Side-chain edits in a nanobody designed against an Escherichia coli FHIPEP family protein

The surface covered by the nanobody lay mainly near the C-terminal end of the target sequence, from an Escherichia coli FHIPEP family protein. There a helix, a loop and a strand presented a tyrosine, several aliphatic side chains and exposed backbone. All structures and effects on binding were computed rather than measured.

Target sequence: MKYPDLLKEILRYITVQRISEVIQRLILERISVRNMRLVMEALALWSPREKDIITLVEHVRGALGRYICHKFSYSGEIKAIVISPEIEDRIRDGVRPTAGGTFLNLDASEAEMILDNFKLALSGINIPIKDIILLGSVDIRRFIKKLIESSYRDLEVLSYGELTENVPVNILKTI

Starting nanobody: EVQLVESGGGVVQPGGSLRLSCVASRIGYRLKTVAWYRQTPGNQRDWLATIFIAGSTIYADSVKGRFTVSRDNAKNTVYLQMNSLRPEDTALYYCRDNSDQYWGQGTLVTVSS

Folding the sequences together gives this model.
């Protein structure tokens, strides 16, 4: 990476430690950072306006939308289960701010009801789970992933902000 | 900050048609994945239709066959064509760019019998 002027601009708003944390979070979700120039350009654009590291990661993912759409497409399209506004609002209502950060805290019956909807939608689909994504709003994408990861580790969650005009979306189900 | 702007609302008779438009307030902002909602008295906001950035569409069952969402990327505009309107379609209609979560302020549609 040979971007000393770009790095200097980013460092006016964010530390090296926080840049490293953004990169680590991308890698943990299997998002390649091979195009570091694009990652750093997104950081330069968003770091002056967004101080929350978690939200900053979501913006960087949006800037990587062409790569993300290509990675999660199959047969030239993204095969998606769309999460309804009603289900999103139920998840959003379970998001709790704490001194240590913001996390998802749904009661067990609500979580089970939502997971049963995912199970029902998936049972009617003859496509491997690894070739399907859940599609939801950018503010709750990570919480949707957290909700499903113990039951459906290979089911990826994208946000609307990661979609590009170059890859069509095939809507398999809405839940 | 981007504000979406709806237009095309008004008063129509039952069975009539209207076309709503959705544009962005900021020059240079390209609409991405856009959805239409409506809100009746009592604070219910119902999803109606979505047009994805790549052009696919999905519709709520309540409006399938009567409403069509479309986009004209050259004009950076999303449309909602509403046909066979009924009194129960009377509502404040909103567009939202779901990719970046920007809302419009709404346009009123009144279907009077």
């Amino acid at each position: 990476m040979k971007y000393p002027d770009l790095l200097k601009e980013i460092l006016r708003y964010i530390t090296v430690q926080r840049i490293s944390e953004v990169i680590q979070r991308l890698i943990l979700e299997r998002i390649s950072v091979r195009n570091m120039r694009l990652v750093m350009e997104a950081l330069a654009l968003w770091s002056p306006r967004e101080k929350d590291i978690i939200t900053l990661v979501e913006h960087v993912r949006g800037a990587l939308g062409r790569y993300i759409c290509h990675k999660f497409s199959y047969s030239g399209e993204i095969k998606a289960i769309v999460i309804s506004p009603e289900i999103e609002d139920r998840i959003r209502d379970g998001v709790r701010p704490t001194a240590g950060g913001t996390f998802l805290n749904l009661d067990a019956s609500e979580a089970e009801m939502i997971l049963d909807n995912f199970k029902l939608a998936l049972s009617g689909i003859n496509i491997p789970i690894k070739d399907i994504i859940l599609l939801g709003s950018v503010d709750i994408r990570r919480f949707i992933k957290k909700l499903i990861e113990s039951s459906y580790r290979d089911l990826e969650v994208l946000s609307y902000g990661e979609l590009t005009e170059n890859v069509p979306v095939n809507i398999l189900k809405t839940i | 900050e981007v504000q979406l702007v709806e237009s095309g609302g008004g008063v129509v008779q039952p069975g009539g048609s209207l076309r709503l438009s959705c544009v962005a307030s900021r020059i240079g902002y390209r609409l991405k994945t856009v959805a239409w909602y409506r809100q009746t008295p009592g604070n219910q906001r119902d999803w109606l239709a979505t047009i994805f950035i790549a052009g696919s569409t999905i519709y709520a069952d309540s409006v399938k066959g009567r409403f069509t969402v479309s986009r004209d990327n050259a004009k950076n505009t999303v449309y909602l064509q509403m046909n066979s309107l009924r009194p129960e379609d009377t509502a404040l209609y909103y567009c939202r760019d779901n990719s970046d979560q920007y809302w419009g302020q709404g346009t009123l549609v009144t279907v009077s019998s």

Residues were numbered sequentially along each chain, not by an antibody scheme. Initially, the binder's CDR2 lay across target residues from Y160 to I171, while CDR1 and CDR3 also met Y160 and framework residue W47 rested on target P85. Each mutant was made from, and compared with, the best binder so far, termed the parent sequence.

(1) The first mutant was L31I+F52L. Binder L31, in CDR1, had no steady contact, whereas F52, in CDR2, touched target L135, Y160, L163 and I171. Predicted affinity rose, and the mutant became the parent sequence. I31 likewise lacked a steady partner, L52 met target Y160, V169 and I171, and binder S56 gained contact with I171. Leucine may have fitted this hydrophobic patch better, although the edits were not tested separately.

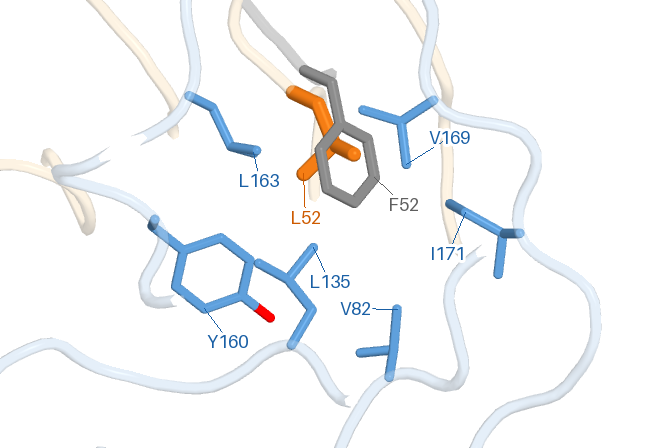
F52L, with the old side chain gray, the new one orange, and target residues including Y160, V169 and I171 blue. Dashes in these pictures mark polar contacts in a single prediction; some don't hold up in repeat predictions, and the text doesn't count them.

(2) I53T+N98E altered a CDR2 isoleucine lying against target L163, T164 and E165, and a CDR3 asparagine touching target Y160. Computed binding went down sharply. No reliable pose emerged, so contacts could not show whether the lost hydrophobic surface, the added charge or their combination was responsible.

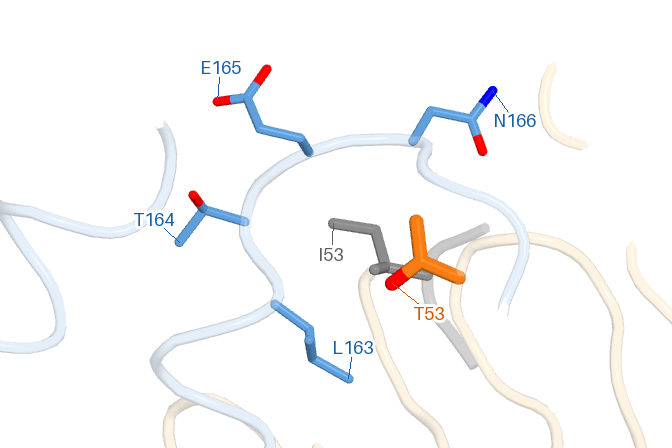
I53T beside target L163, T164 and E165.

(3) S56D+I58R introduced opposite charges into CDR2. Binder S56 had hydrogen-bonded to the backbone of target V169 and touched I171, while I58 covered target V82 and I171. Predicted affinity fell steeply, and the binder could not be placed with confidence. Burying charges against these nonpolar side chains was plausibly costly.

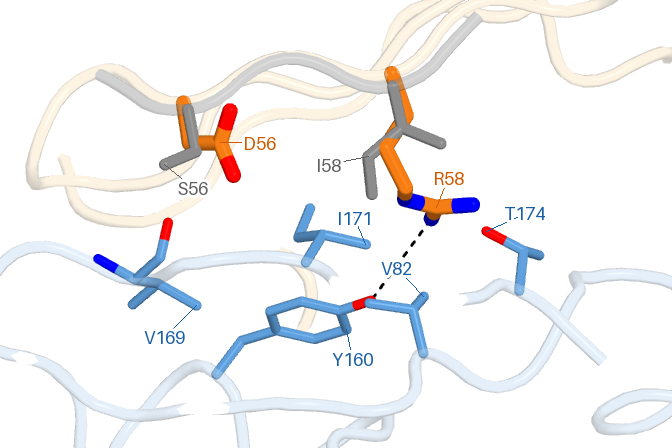
S56D+I58R near target V82, V169 and I171.

(4) In S56R+S99K, basic residues replaced two serines that bonded to the target backbone, S56 at V169 and the CDR3 residue S99 at Y160. A large fall in predicted affinity followed. The pose was uncertain, but long side chains may have hindered a close approach to the backbone.

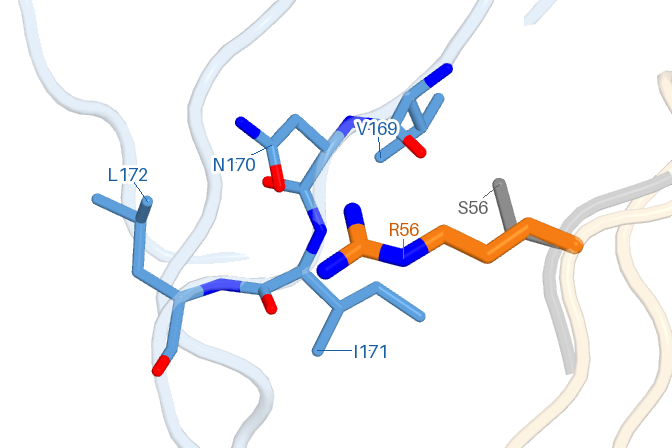
S56R laid onto the parent's pose, near target V169, N170 and I171.

(5) I53V+S99T changed the binder residues that met the target's L163 to E165 loop and Y160 backbone, respectively. Computed binding held about level, and the parent sequence was retained. V53 kept the loop contacts, T99 only grazed the target, and binder framework residue N73 gained a hydrogen bond to target E165. The bond made by S99 therefore seemed dispensable, or at least replaceable.

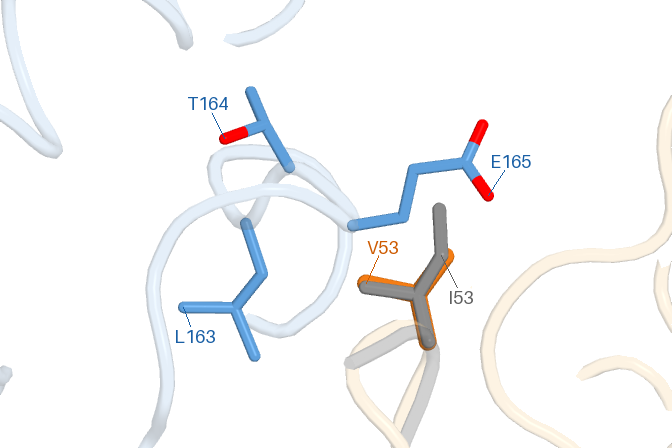
I53V against target L163, T164 and E165.

(6) L52V+S56T edited two binder residues that both contacted target V169 and I171, with L52 also reaching Y160. Predicted affinity fell markedly. V52 exchanged target I171 for L163, T56 kept the backbone bond, and binder S99 lost its bond to Y160. Both new side chains branch close to the backbone, which may have impaired the fit despite the surviving contacts.

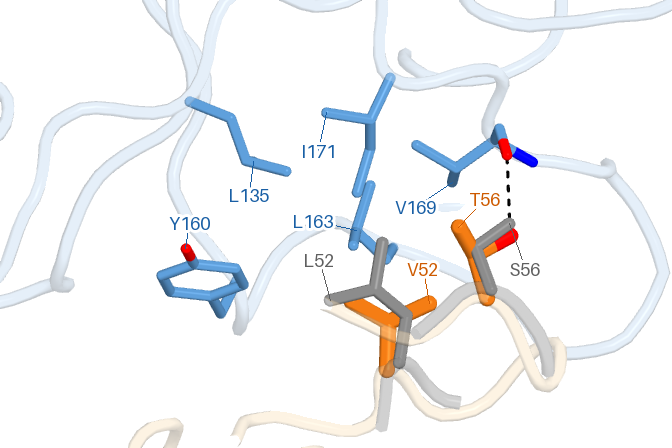
L52V+S56T among target Y160, L163, V169 and I171.

(7) I58L+S99Q replaced the isoleucine over target V82 and I171 and the serine bonded to target Y160. Computed binding went far down. L58 kept the same partners, Q99 lay against target V138 and G161, and binder R30 gained a salt bridge to target E165. These contacts did not explain so large a loss.

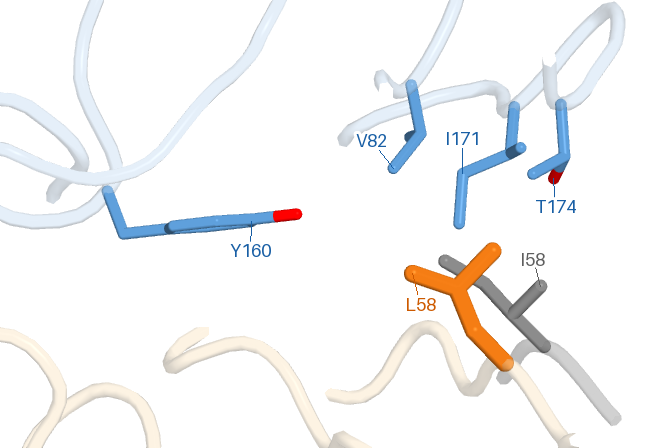
I58L beside target V82, I171 and T174.

(8) L52W+S56E put a tryptophan where leucine had touched target Y160, V169 and I171, and a glutamate where serine had bonded to V169. The result was a steep fall in predicted affinity, with no dependable pose. Crowding by the indole ring or burial of the carboxylate could have contributed.

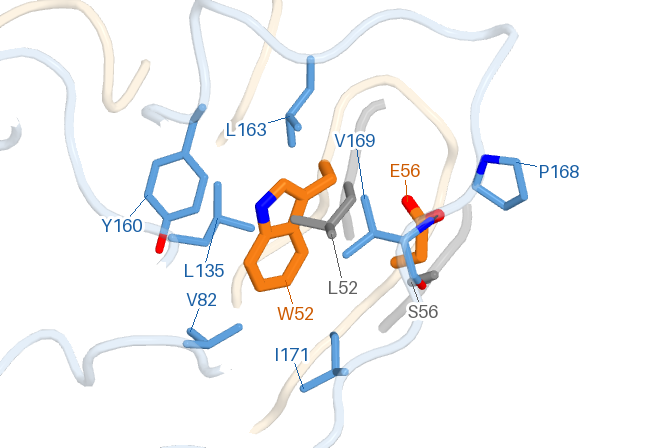
L52W+S56E with target L135, Y160, V169 and I171.

(9) A54I+S56R enlarged two small CDR2 residues, the alanine against target E165 and the serine at target V169. Computed binding went down heavily, and the binder's placement was unresolved. A second loss involving S56R suggested that arginine suited this site poorly, though it was never tested alone.

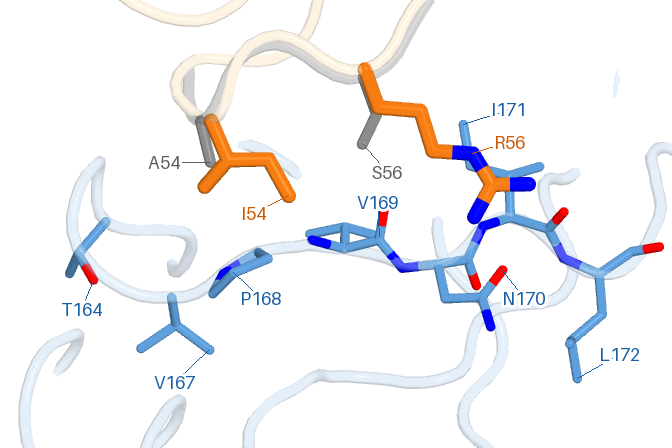
A54I+S56R laid onto the parent's pose, near target T164, P168 and V169.

(10) T33I+S99K changed two partners of target Y160, the CDR1 threonine resting against it and the serine bonded to its backbone. Predicted affinity fell. I33 touched target Y160 and L163, and K99 bonded to the backbone of target G161 and L163, but binder I53 lost L163 and binder A54 lost E165. The new contacts may have come at the expense of CDR2 packing.

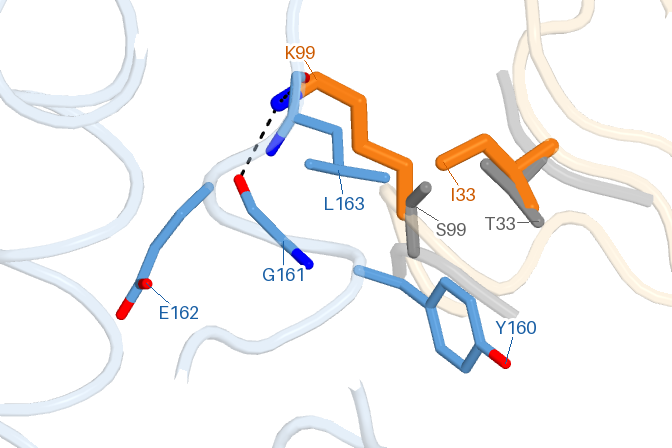
T33I+S99K around target Y160, G161 and L163.

(11) S56N+S99R again replaced the serines bonded to target V169 and Y160. Computed binding went down substantially. N56 preserved the contacts of the serine, while R99 merely brushed target V138 and G161. Hydrogen bonds appeared elsewhere, but binder L52 and A54 lost target I171 and E165, respectively, so the added polar contacts perhaps could not offset a poorer fit.

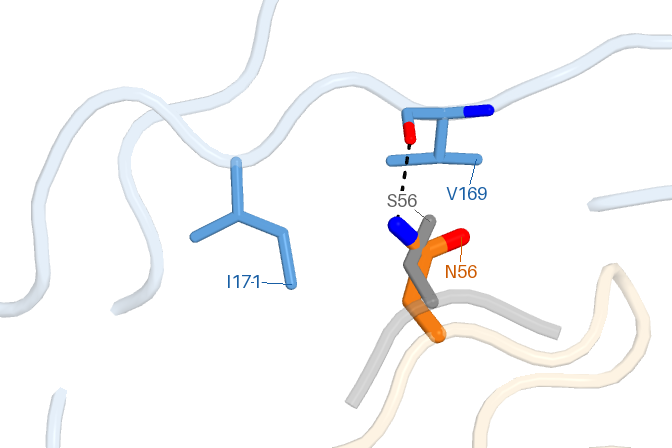
S56N beside target V169 and I171.

(12) L52K+S99L exchanged the leucine on target Y160, V169 and I171 for lysine, and the serine at the Y160 backbone for leucine. Predicted affinity fell far below that of the parent sequence. No trustworthy pose was obtained, although a charge within the hydrophobic patch was a likely liability.

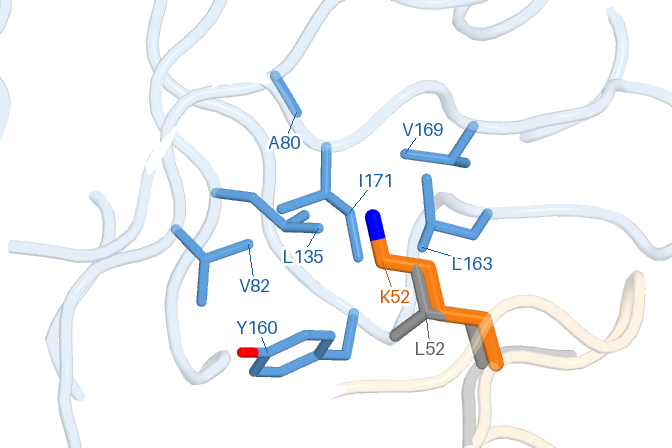
L52K laid onto the parent's pose, among target Y160, V169 and I171.

(13) L52Q+S99P altered the same binder positions, one on the target's hydrophobic patch and the other bonded to its Y160 backbone. Computed binding went down greatly, leaving the pose in doubt. Glutamine may have been too polar for the patch, or proline may have distorted CDR3.

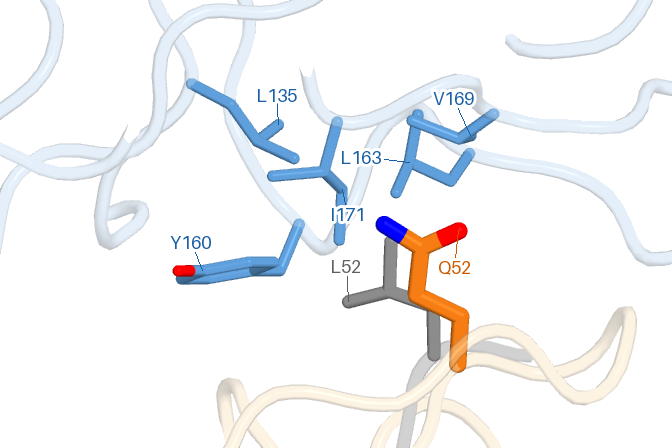
L52Q laid onto the parent's pose, near target Y160, L163 and I171.

(14) N98E+S99G changed adjacent CDR3 residues, which had respectively touched and hydrogen-bonded to target Y160. Computed binding went up, and both edits entered the parent sequence. E98 stayed against Y160, G99 made scant contact, and binder L52 and D100 gained target L163 and W46, respectively. Glycine may have let the loop settle differently. N98E was evidently tolerated here, which cast suspicion on I53T in mutant 2.

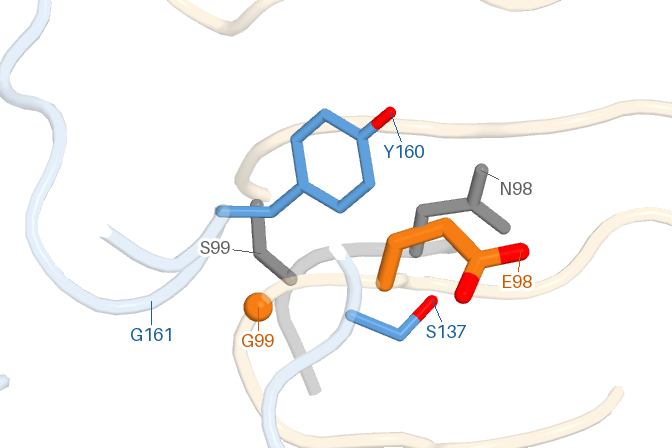
N98E+S99G beside target S137, Y160 and G161.

(15) T33S+I53P replaced the threonine on target Y160 and the isoleucine along target L163, T164 and E165. Predicted affinity rose, and this pair was also carried forward. S33 still touched Y160 and now bonded to its backbone, while P53 kept the loop contacts. Binder N73 gained target E165, although L52 lost target I171. The new bond, a stiffer CDR2 or both may have helped.

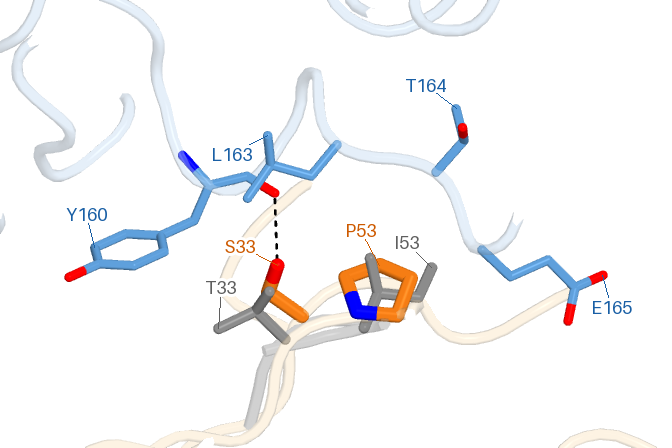
T33S+I53P against target Y160, L163, T164 and E165.

(16) P53A+G99E edited the proline on the target's L163 to E165 loop and the glycine that skimmed target V138, Y160 and G161. Computed binding went down sharply, and no reliable pose remained. Alanine may have covered the loop too thinly, or glutamate may have restricted CDR3.

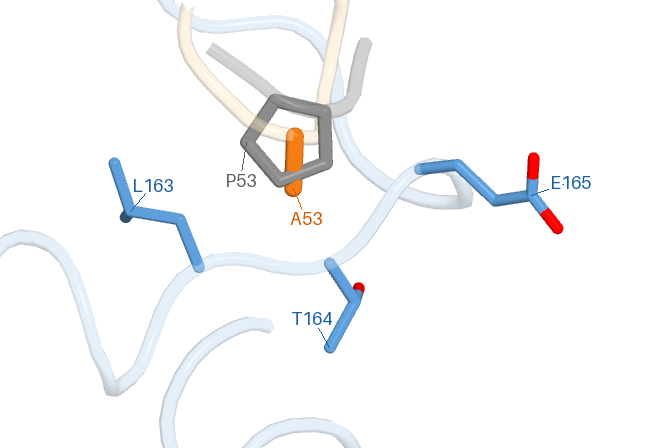
P53A laid onto the parent's pose, beside target L163, T164 and E165.

Mutant 15 was the best design overall, carrying L31I+T33S+F52L+I53P+N98E+S99G. Its predicted affinity was far above that of the starting nanobody, and its interface was modelled with confidence.

Final nanobody: EVQLVESGGGVVQPGGSLRLSCVASRIGYRIKSVAWYRQTPGNQRDWLATILPAGSTIYADSVKGRFTVSRDNAKNTVYLQMNSLRPEDTALYYCRDEGDQYWGQGTLVTVSS

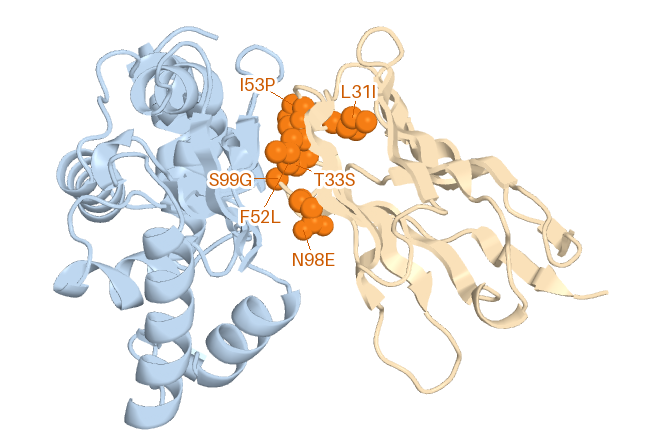
The final complex, with the target pale blue, the binder pale orange and side chains differing from the start as orange spheres.

Taken together, the predictions favored a binder that surrounded target Y160 and covered the neighboring hydrophobic surface with compact side chains. Binder S33, T50, L52 and E98 met the tyrosine, with the small S33 also bonding to its backbone. In CDR2, the favored arrangement was a medium-sized aliphatic residue, leucine, at 52, proline at 53 (where isoleucine and valine also covered the target loop), alanine at 54, serine at 56 for the target V169 backbone, and isoleucine at 58 over target V82 and I171. Glycine was favored at 99, while binder W47, N73 and D100 added contacts with target P85, E165 and W46, respectively.

The predictions disfavored mutants with polar, very bulky or beta-branched residues at binder position 52, any tested replacement of S56 or I58, or long side chains at 99, and extra hydrogen bonds did not ensure higher computed binding. Because every edit came paired with another, these preferences for individual positions remained inferences.